Mutating a nanobody against an AAA+ ATPase domain-containing protein

The target was an AAA+ ATPase domain-containing protein: MASVILYGPPGSGKTTLAALVSQATGRRFEALSALSAGVKEVRAVIDEARRGLLAGEQTVLFIDEVHRFSKTQQDALLSAVENRVVLLVAATTENPSFAVVAPLLSRSLILQLRPLTPTTFGSSCSVRSRIPAGSAGAWW

The starting nanobody, numbered sequentially rather than by an antibody scheme, was: DVQLQESGGGLVQAGGSLRLSCAASGSVSSFIYMGWWRQAPGKEREFVARIKPNGRTILADSVKGRFTISIDSAENTLALQMNRLKPEDTAVYYCFAFDGREYWGQGTQVTVSS

This is the structural model for those sequences.
Amino acid sequence: MASVILYGPPGSGKTTLAALVSQATGRRFEALSALSAGVKEVRAVIDEARRGLLAGEQTVLFIDEVHRFSKTQQDALLSAVENRVVLLVAATTENPSFAVVAPLLSRSLILQLRPLTPTTFGSSCSVRSRIPAGSAGAWW
Amino acid sequence: DVQLQESGGGLVQAGGSLRLSCAASGSVSSFIYMGWWRQAPGKEREFVARIKPNGRTILADSVKGRFTISIDSAENTLALQMNRLKPEDTAVYYCFAFDGREYWGQGTQVTVSS
């Protein structure tokens, strides 16, 4: 399965979609916020995913605002993606051609998202309910 | 809107223990993860520990074996038990939560005297 870049404005359901990918594939869900994450946290999360893989556990890694990661940080993600340590779902409001290093971009499927509408929100208040309510915290 | 309130900081001698607590106005089980970061004077904020609602934890190498992170869903709090404290652990400790948005507490000072 290819890595995924979610390109779209705030409020377009990027985190929820990444969580649904985790649920649909039976993988663990891990997340990083680029605003809080330093090299040590990124490394720790990837190392835990690698240990999980040895135990037969696969991980979806969601990175919000990936454009805030330095090229060095994105290069570290590339190694984890190439070695299939994680399924990367990276989110950005910026143009991926400028926000994402070329090797990672070339390995990624780009999905362009749109904001949820009032009708969509009414019909798919289920966007929040696509994650089973009884397991929302437990399986994340 | 989610608010995080830290408590439990203070002065302790090296080798001692402290327990930090963070009260959340929103349900702790609704976050993707919560955690603790710290910032020492003149240094960048650094990762300490994080926990998912299902209890899975990740700790920085520098605190493994000494610190324990936990969630008390009944009290709706996040905790950090800090044992065998070293002067190098002196910092402002921040509670953090993520649900697609970032939420930070105001920080609590931990000072470890030698």

All structures and binding outcomes described here were predicted by computation, not measured in an assay.

Variant 1. The binder mutations Y33G and F96H came together. Tyr33 in CDR1 had rested on target Ala31 and hydrogen-bonded to the backbone of target Ser33, while Phe96 in CDR3 lay against target Ser36. With both mutations, the complex was predicted to be far less stable than with the parent, here the starting nanobody. No reliable pose emerged. Removing the tyrosine side chain plausibly left a gap, but either mutation could have been responsible.

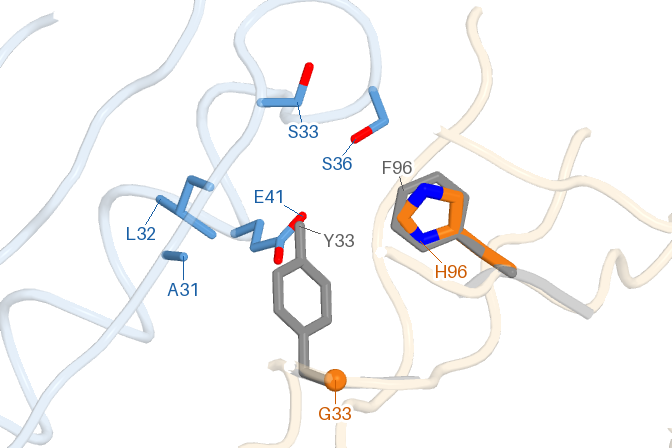
Y33G and F96H are shown with old side chains in gray, new ones in orange and target residues, including Ala31, Ser33 and Ser36, in blue. In every panel, a dashed line is a polar contact in that particular model; the text counts only contacts that most of the models share.

Variant 2. S29D changed a CDR1 serine that had no lasting contact with the target. In its presence, predicted binding appeared unaffected, and the parent was kept. The aspartate found no steady partner either, which probably explains why its charge mattered little.

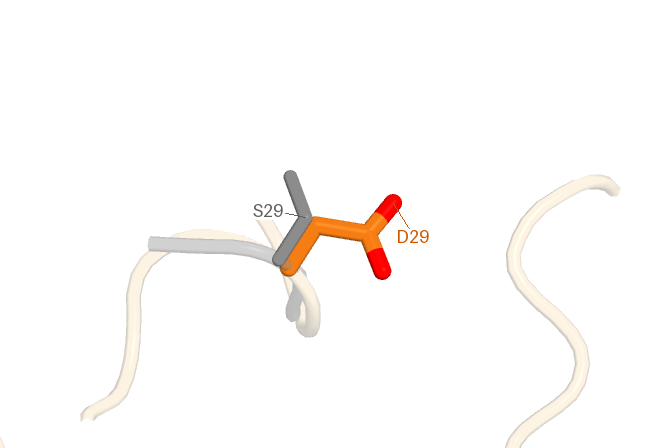
S29D is shown with no target residue near enough to draw.

Variant 3. F98R replaced a CDR3 ring that sat against target Ala31 and Ser33. The modelled interaction suffered. Arginine still touched Ser33 and formed a salt bridge with target Asp64, but no longer met Ala31. Binder Tyr33 and Trp37 lost hydrogen bonds to the target backbone, and binder Glu102 traded packing against target Ser33 for a hydrogen bond to target Ser36. The gains apparently could not repay the lost fit.

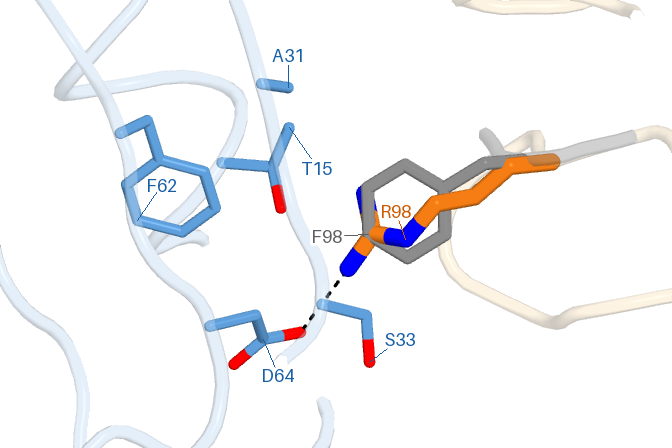
F98R is shown with target Ala31, Ser33 and Asp64.

Variant 4. F98V put a small, branched side chain where the same ring had met target Ala31 and Ser33. The complex was predicted to be far less stable, and the binder could not be placed with confidence. Valine was probably too short to cover that surface.

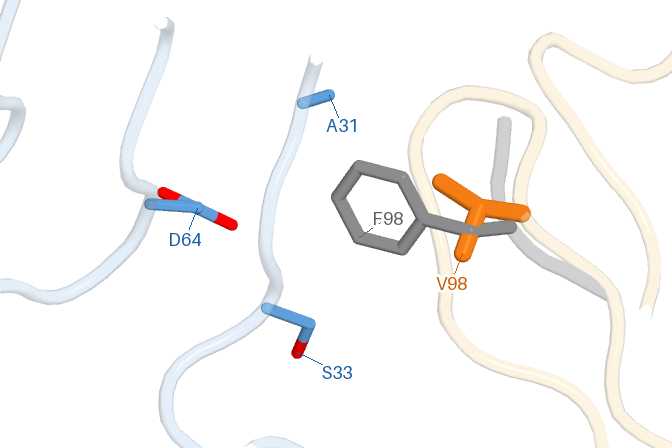
F98V is laid onto the parent's pose beside target Ala31, Ser33 and Asp64.

Variant 5. G100S altered a CDR3 glycine that only grazed target Thr15 and Asp64. Computed binding appeared unchanged, and the mutation was not retained. Serine hydrogen-bonded to Thr15, while binder Trp37 lost its bond to the backbone of target Ser36, so gain and loss may have cancelled.

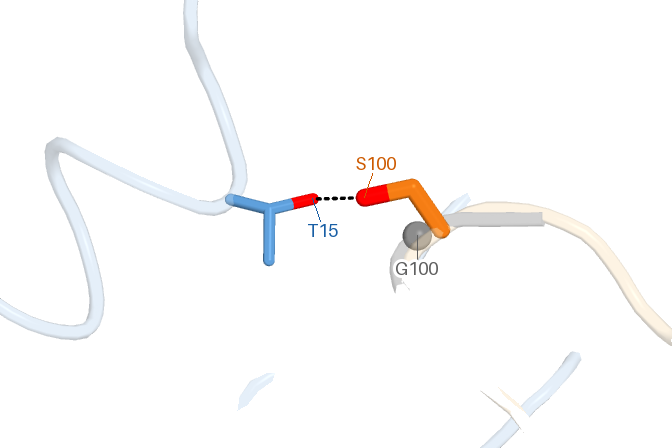
G100S is shown with target Thr15.

Variant 6. K52N replaced a CDR2 lysine that formed a salt bridge with target Glu30 and a hydrogen bond to the backbone of target Phe29. The predicted interaction benefited, and this variant became the parent. Asparagine hydrogen-bonded to Glu30, and binder Arg56 gained a salt bridge to that glutamate while giving up one to target Glu57. The shorter, neutral side chain may have made room for the arginine to share Glu30.

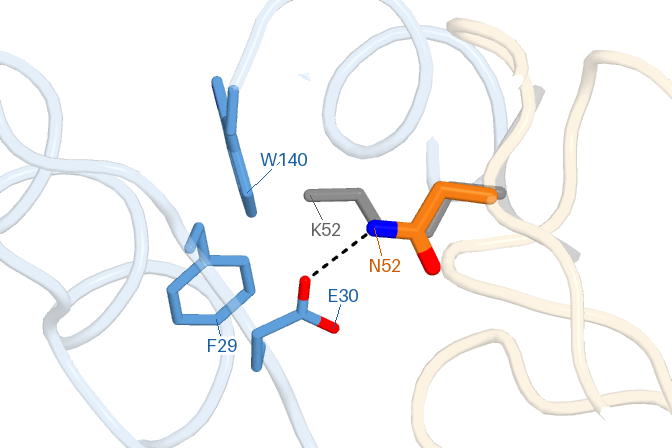
K52N is shown with target Phe29, Glu30 and Trp140.

Variant 7. I32M and Y33Q changed neighbouring CDR1 residues that leaned on target Phe29 and Ala31, respectively. With the pair, the complex was expected to be much less stable than the parent's. No dependable pose was found. Flexible side chains may have fitted this target strand poorly. As in variant 1, binder Tyr33 was not changed alone, so its share remained uncertain.

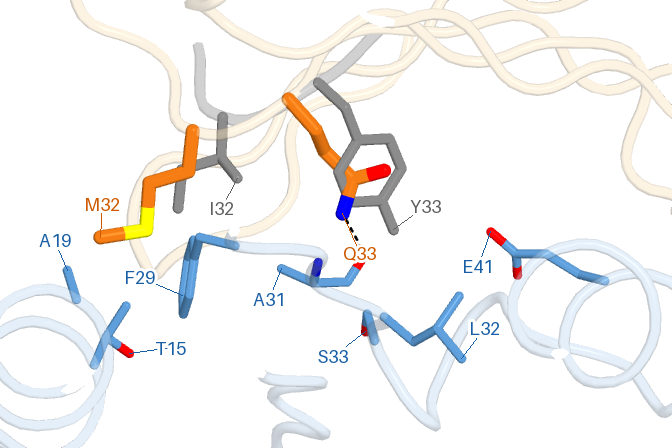
I32M and Y33Q are shown with target Phe29, Ala31 and Ser33.

Variant 8. F31L in CDR1 was paired with N54D in CDR2. Phe31 had no consistent target contact, and Asn54 only brushed target Ala138 and Trp140. In their presence, predicted binding appeared enhanced, and both were carried forward. The pose shifted: Leu31 packed against target Trp139 and made a backbone hydrogen bond to it, while Asp54 held no steady contact. Binder Met34 and Pro53 also gained contact with Trp139, and binder Ile32 with target Ala31. Nonpolar packing around the tryptophan likely helped, though neither mutation could be credited alone.

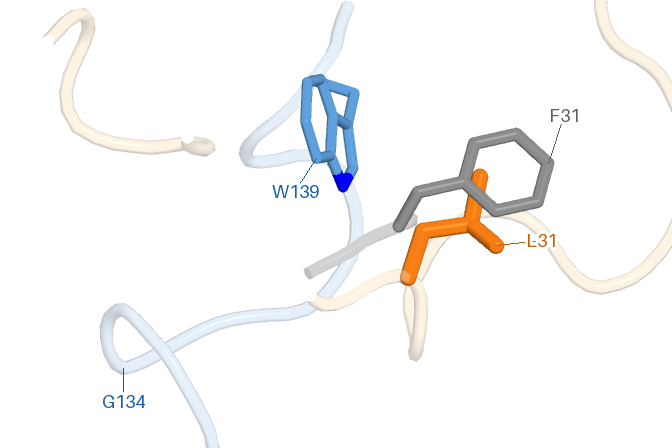
F31L is shown with target Gly134 and Trp139.

Variant 9. S29L enlarged a binder serine that now lightly touched target Ala136 and Gly137. The modelled interaction suffered greatly, with no trustworthy pose. A bulky leucine may have crowded the target loop leading to Trp139. Aspartate had been tolerated here, but it was smaller and had been tried before the pose shifted.

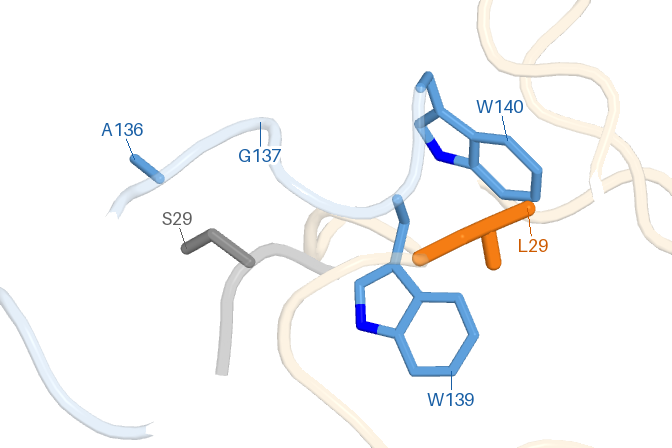
S29L is laid onto the parent's pose beside target Ala136, Gly137, Trp139 and Trp140.

Variant 10. I32V trimmed a binder side chain that contacted target Phe29 and Ala31. The complex was predicted to be about as stable as before, and isoleucine stayed. Valine kept only the contact with Phe29, suggesting that reaching Ala31 from this position added little.

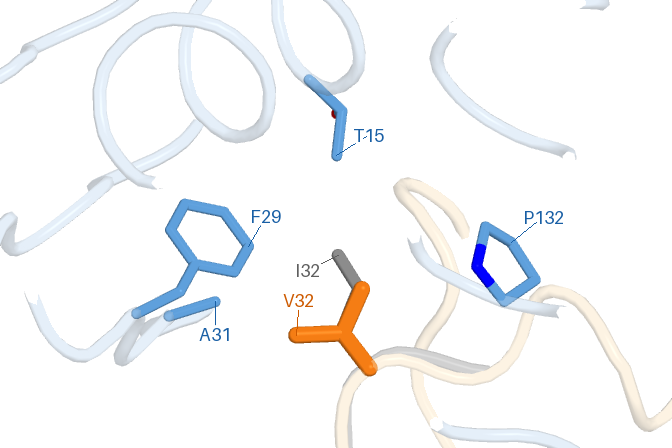
I32V is shown with target Phe29 and Ala31.

Variant 11. L31I reshaped the binder residue that lay against target Trp139. Computed binding appeared unaffected, so the parent kept leucine. Isoleucine preserved both the packing and the backbone hydrogen bond, implying that the site accepted either branching pattern.

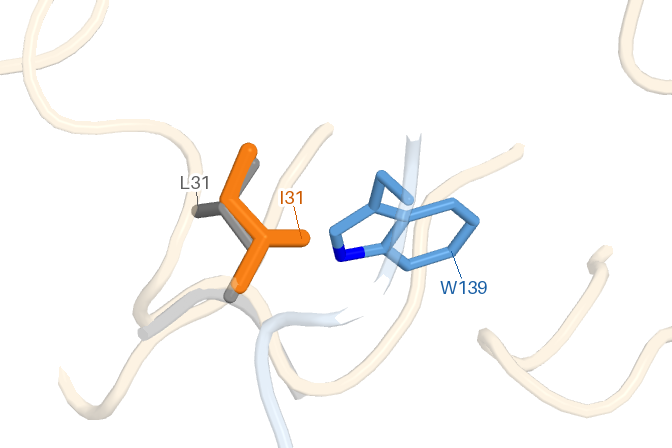
L31I is shown with target Trp139.

Variant 12. F98L exchanged the binder ring on target Ala31 and Ser33 for an aliphatic side chain. The predicted interaction suffered severely. Leucine touched only Ser33, although binder Tyr33 gained a hydrogen bond to target Glu41. Taken with valine and arginine, this suggested a need for a broad aromatic face rather than hydrophobicity alone. Arginine's salt bridge may have softened its loss.

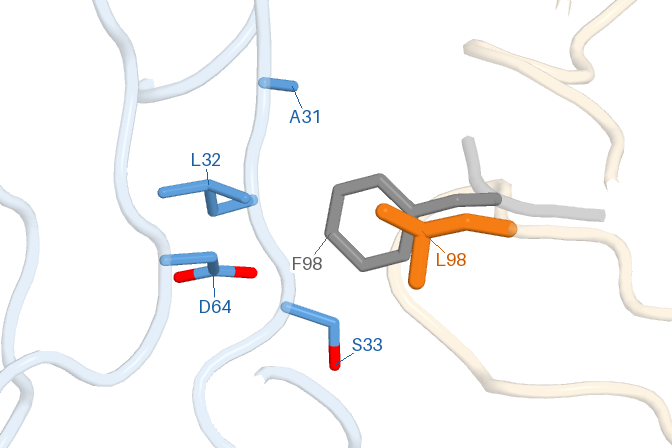
F98L is shown with target Ala31, Leu32, Ser33 and Asp64.

Variant 13. P53S replaced a CDR2 proline nestled against target Ala133 and Trp139. The complex was expected to be about as stable as the parent's, and proline remained. Serine kept Trp139 but lost Ala133, while binder Asn52 gained a hydrogen bond to the backbone of target Phe29, perhaps in compensation.

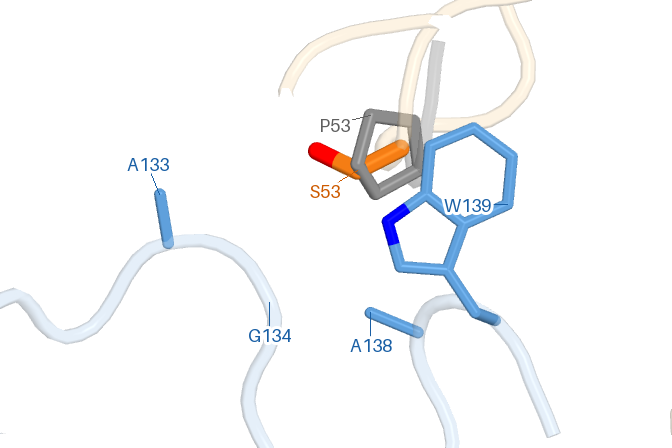
P53S is shown with target Ala133 and Trp139.

Variant 14. I51V and R56G both fell in CDR2. Ile51 scarcely reached target Trp139, whereas Arg56 formed a salt bridge with target Glu30 and lay against target Arg28 despite their like charges. With both mutations, predicted binding appeared sharply diminished, and no convincing pose emerged. Losing the arginine seemed the likelier cause, although this variant did not separate the two.

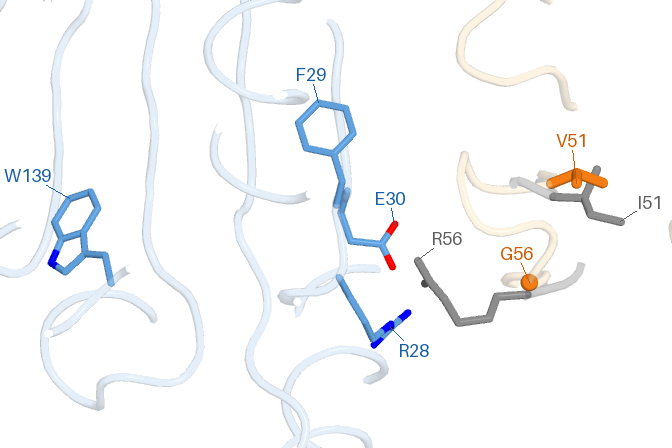
I51V and R56G are shown with target Arg28, Glu30 and Trp139.

Variant 15. R56D reversed the charge of the binder residue that contacted target Arg28 and Glu30. The modelled interaction suffered heavily, and the binder's placement was uncertain. Aspartate could in principle pair with Arg28, but it would repel Glu30 and, like glycine, lacked arginine's reach. The position apparently called for a long, positive side chain.

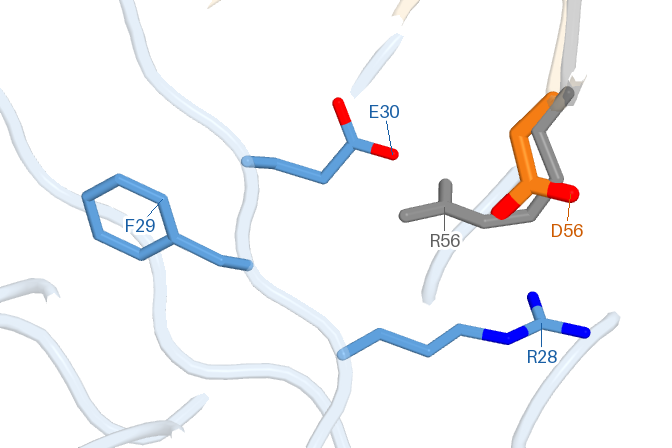
R56D is laid onto the parent's pose beside target Arg28, Phe29 and Glu30.

The best design was variant 8, carrying F31L, K52N and N54D. It was predicted to bind far better than the starting nanobody, with moderate confidence in its modelled interface. Its sequence was: DVQLQESGGGLVQAGGSLRLSCAASGSVSSLIYMGWWRQAPGKEREFVARINPDGRTILADSVKGRFTISIDSAENTLALQMNRLKPEDTAVYYCFAFDGREYWGQGTQVTVSS

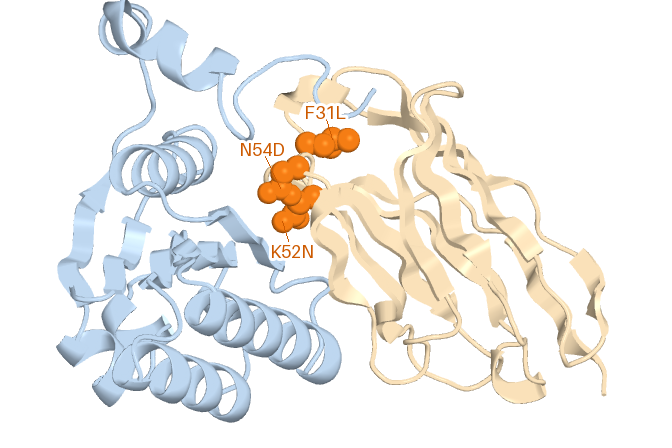
The whole final complex is shown with the target in pale blue, the binder in pale orange and the side chains that differ from the start as orange spheres.

Overall, the predictions favored a binder that covered the target strand from Arg28 to Ser33. Binder position 98 did best with phenylalanine, position 56 with arginine and position 52 with a neutral hydrogen-bonding asparagine, the last two sharing target Glu30. Position 32 accepted isoleucine or valine. The predictions also favored packing around target Trp139, with leucine or isoleucine at binder position 31, supported by Met34 and by proline or serine at 53.

Other contacts in the final model were never probed by mutation. Binder Arg50 bridged target Glu30 and Glu41, binder Glu102 hydrogen-bonded to target Ser33 and Ser36, and binder Trp37, Glu46, Phe47 and Ile58 met the helical stretch from target Lys40 to Glu48.

The predictions argued against valine, leucine or arginine at binder position 98, aspartate at 56, and leucine at 29 beside the target loop. Binder Tyr33 and Phe96 also seemed best left alone, although that evidence came only from paired mutations.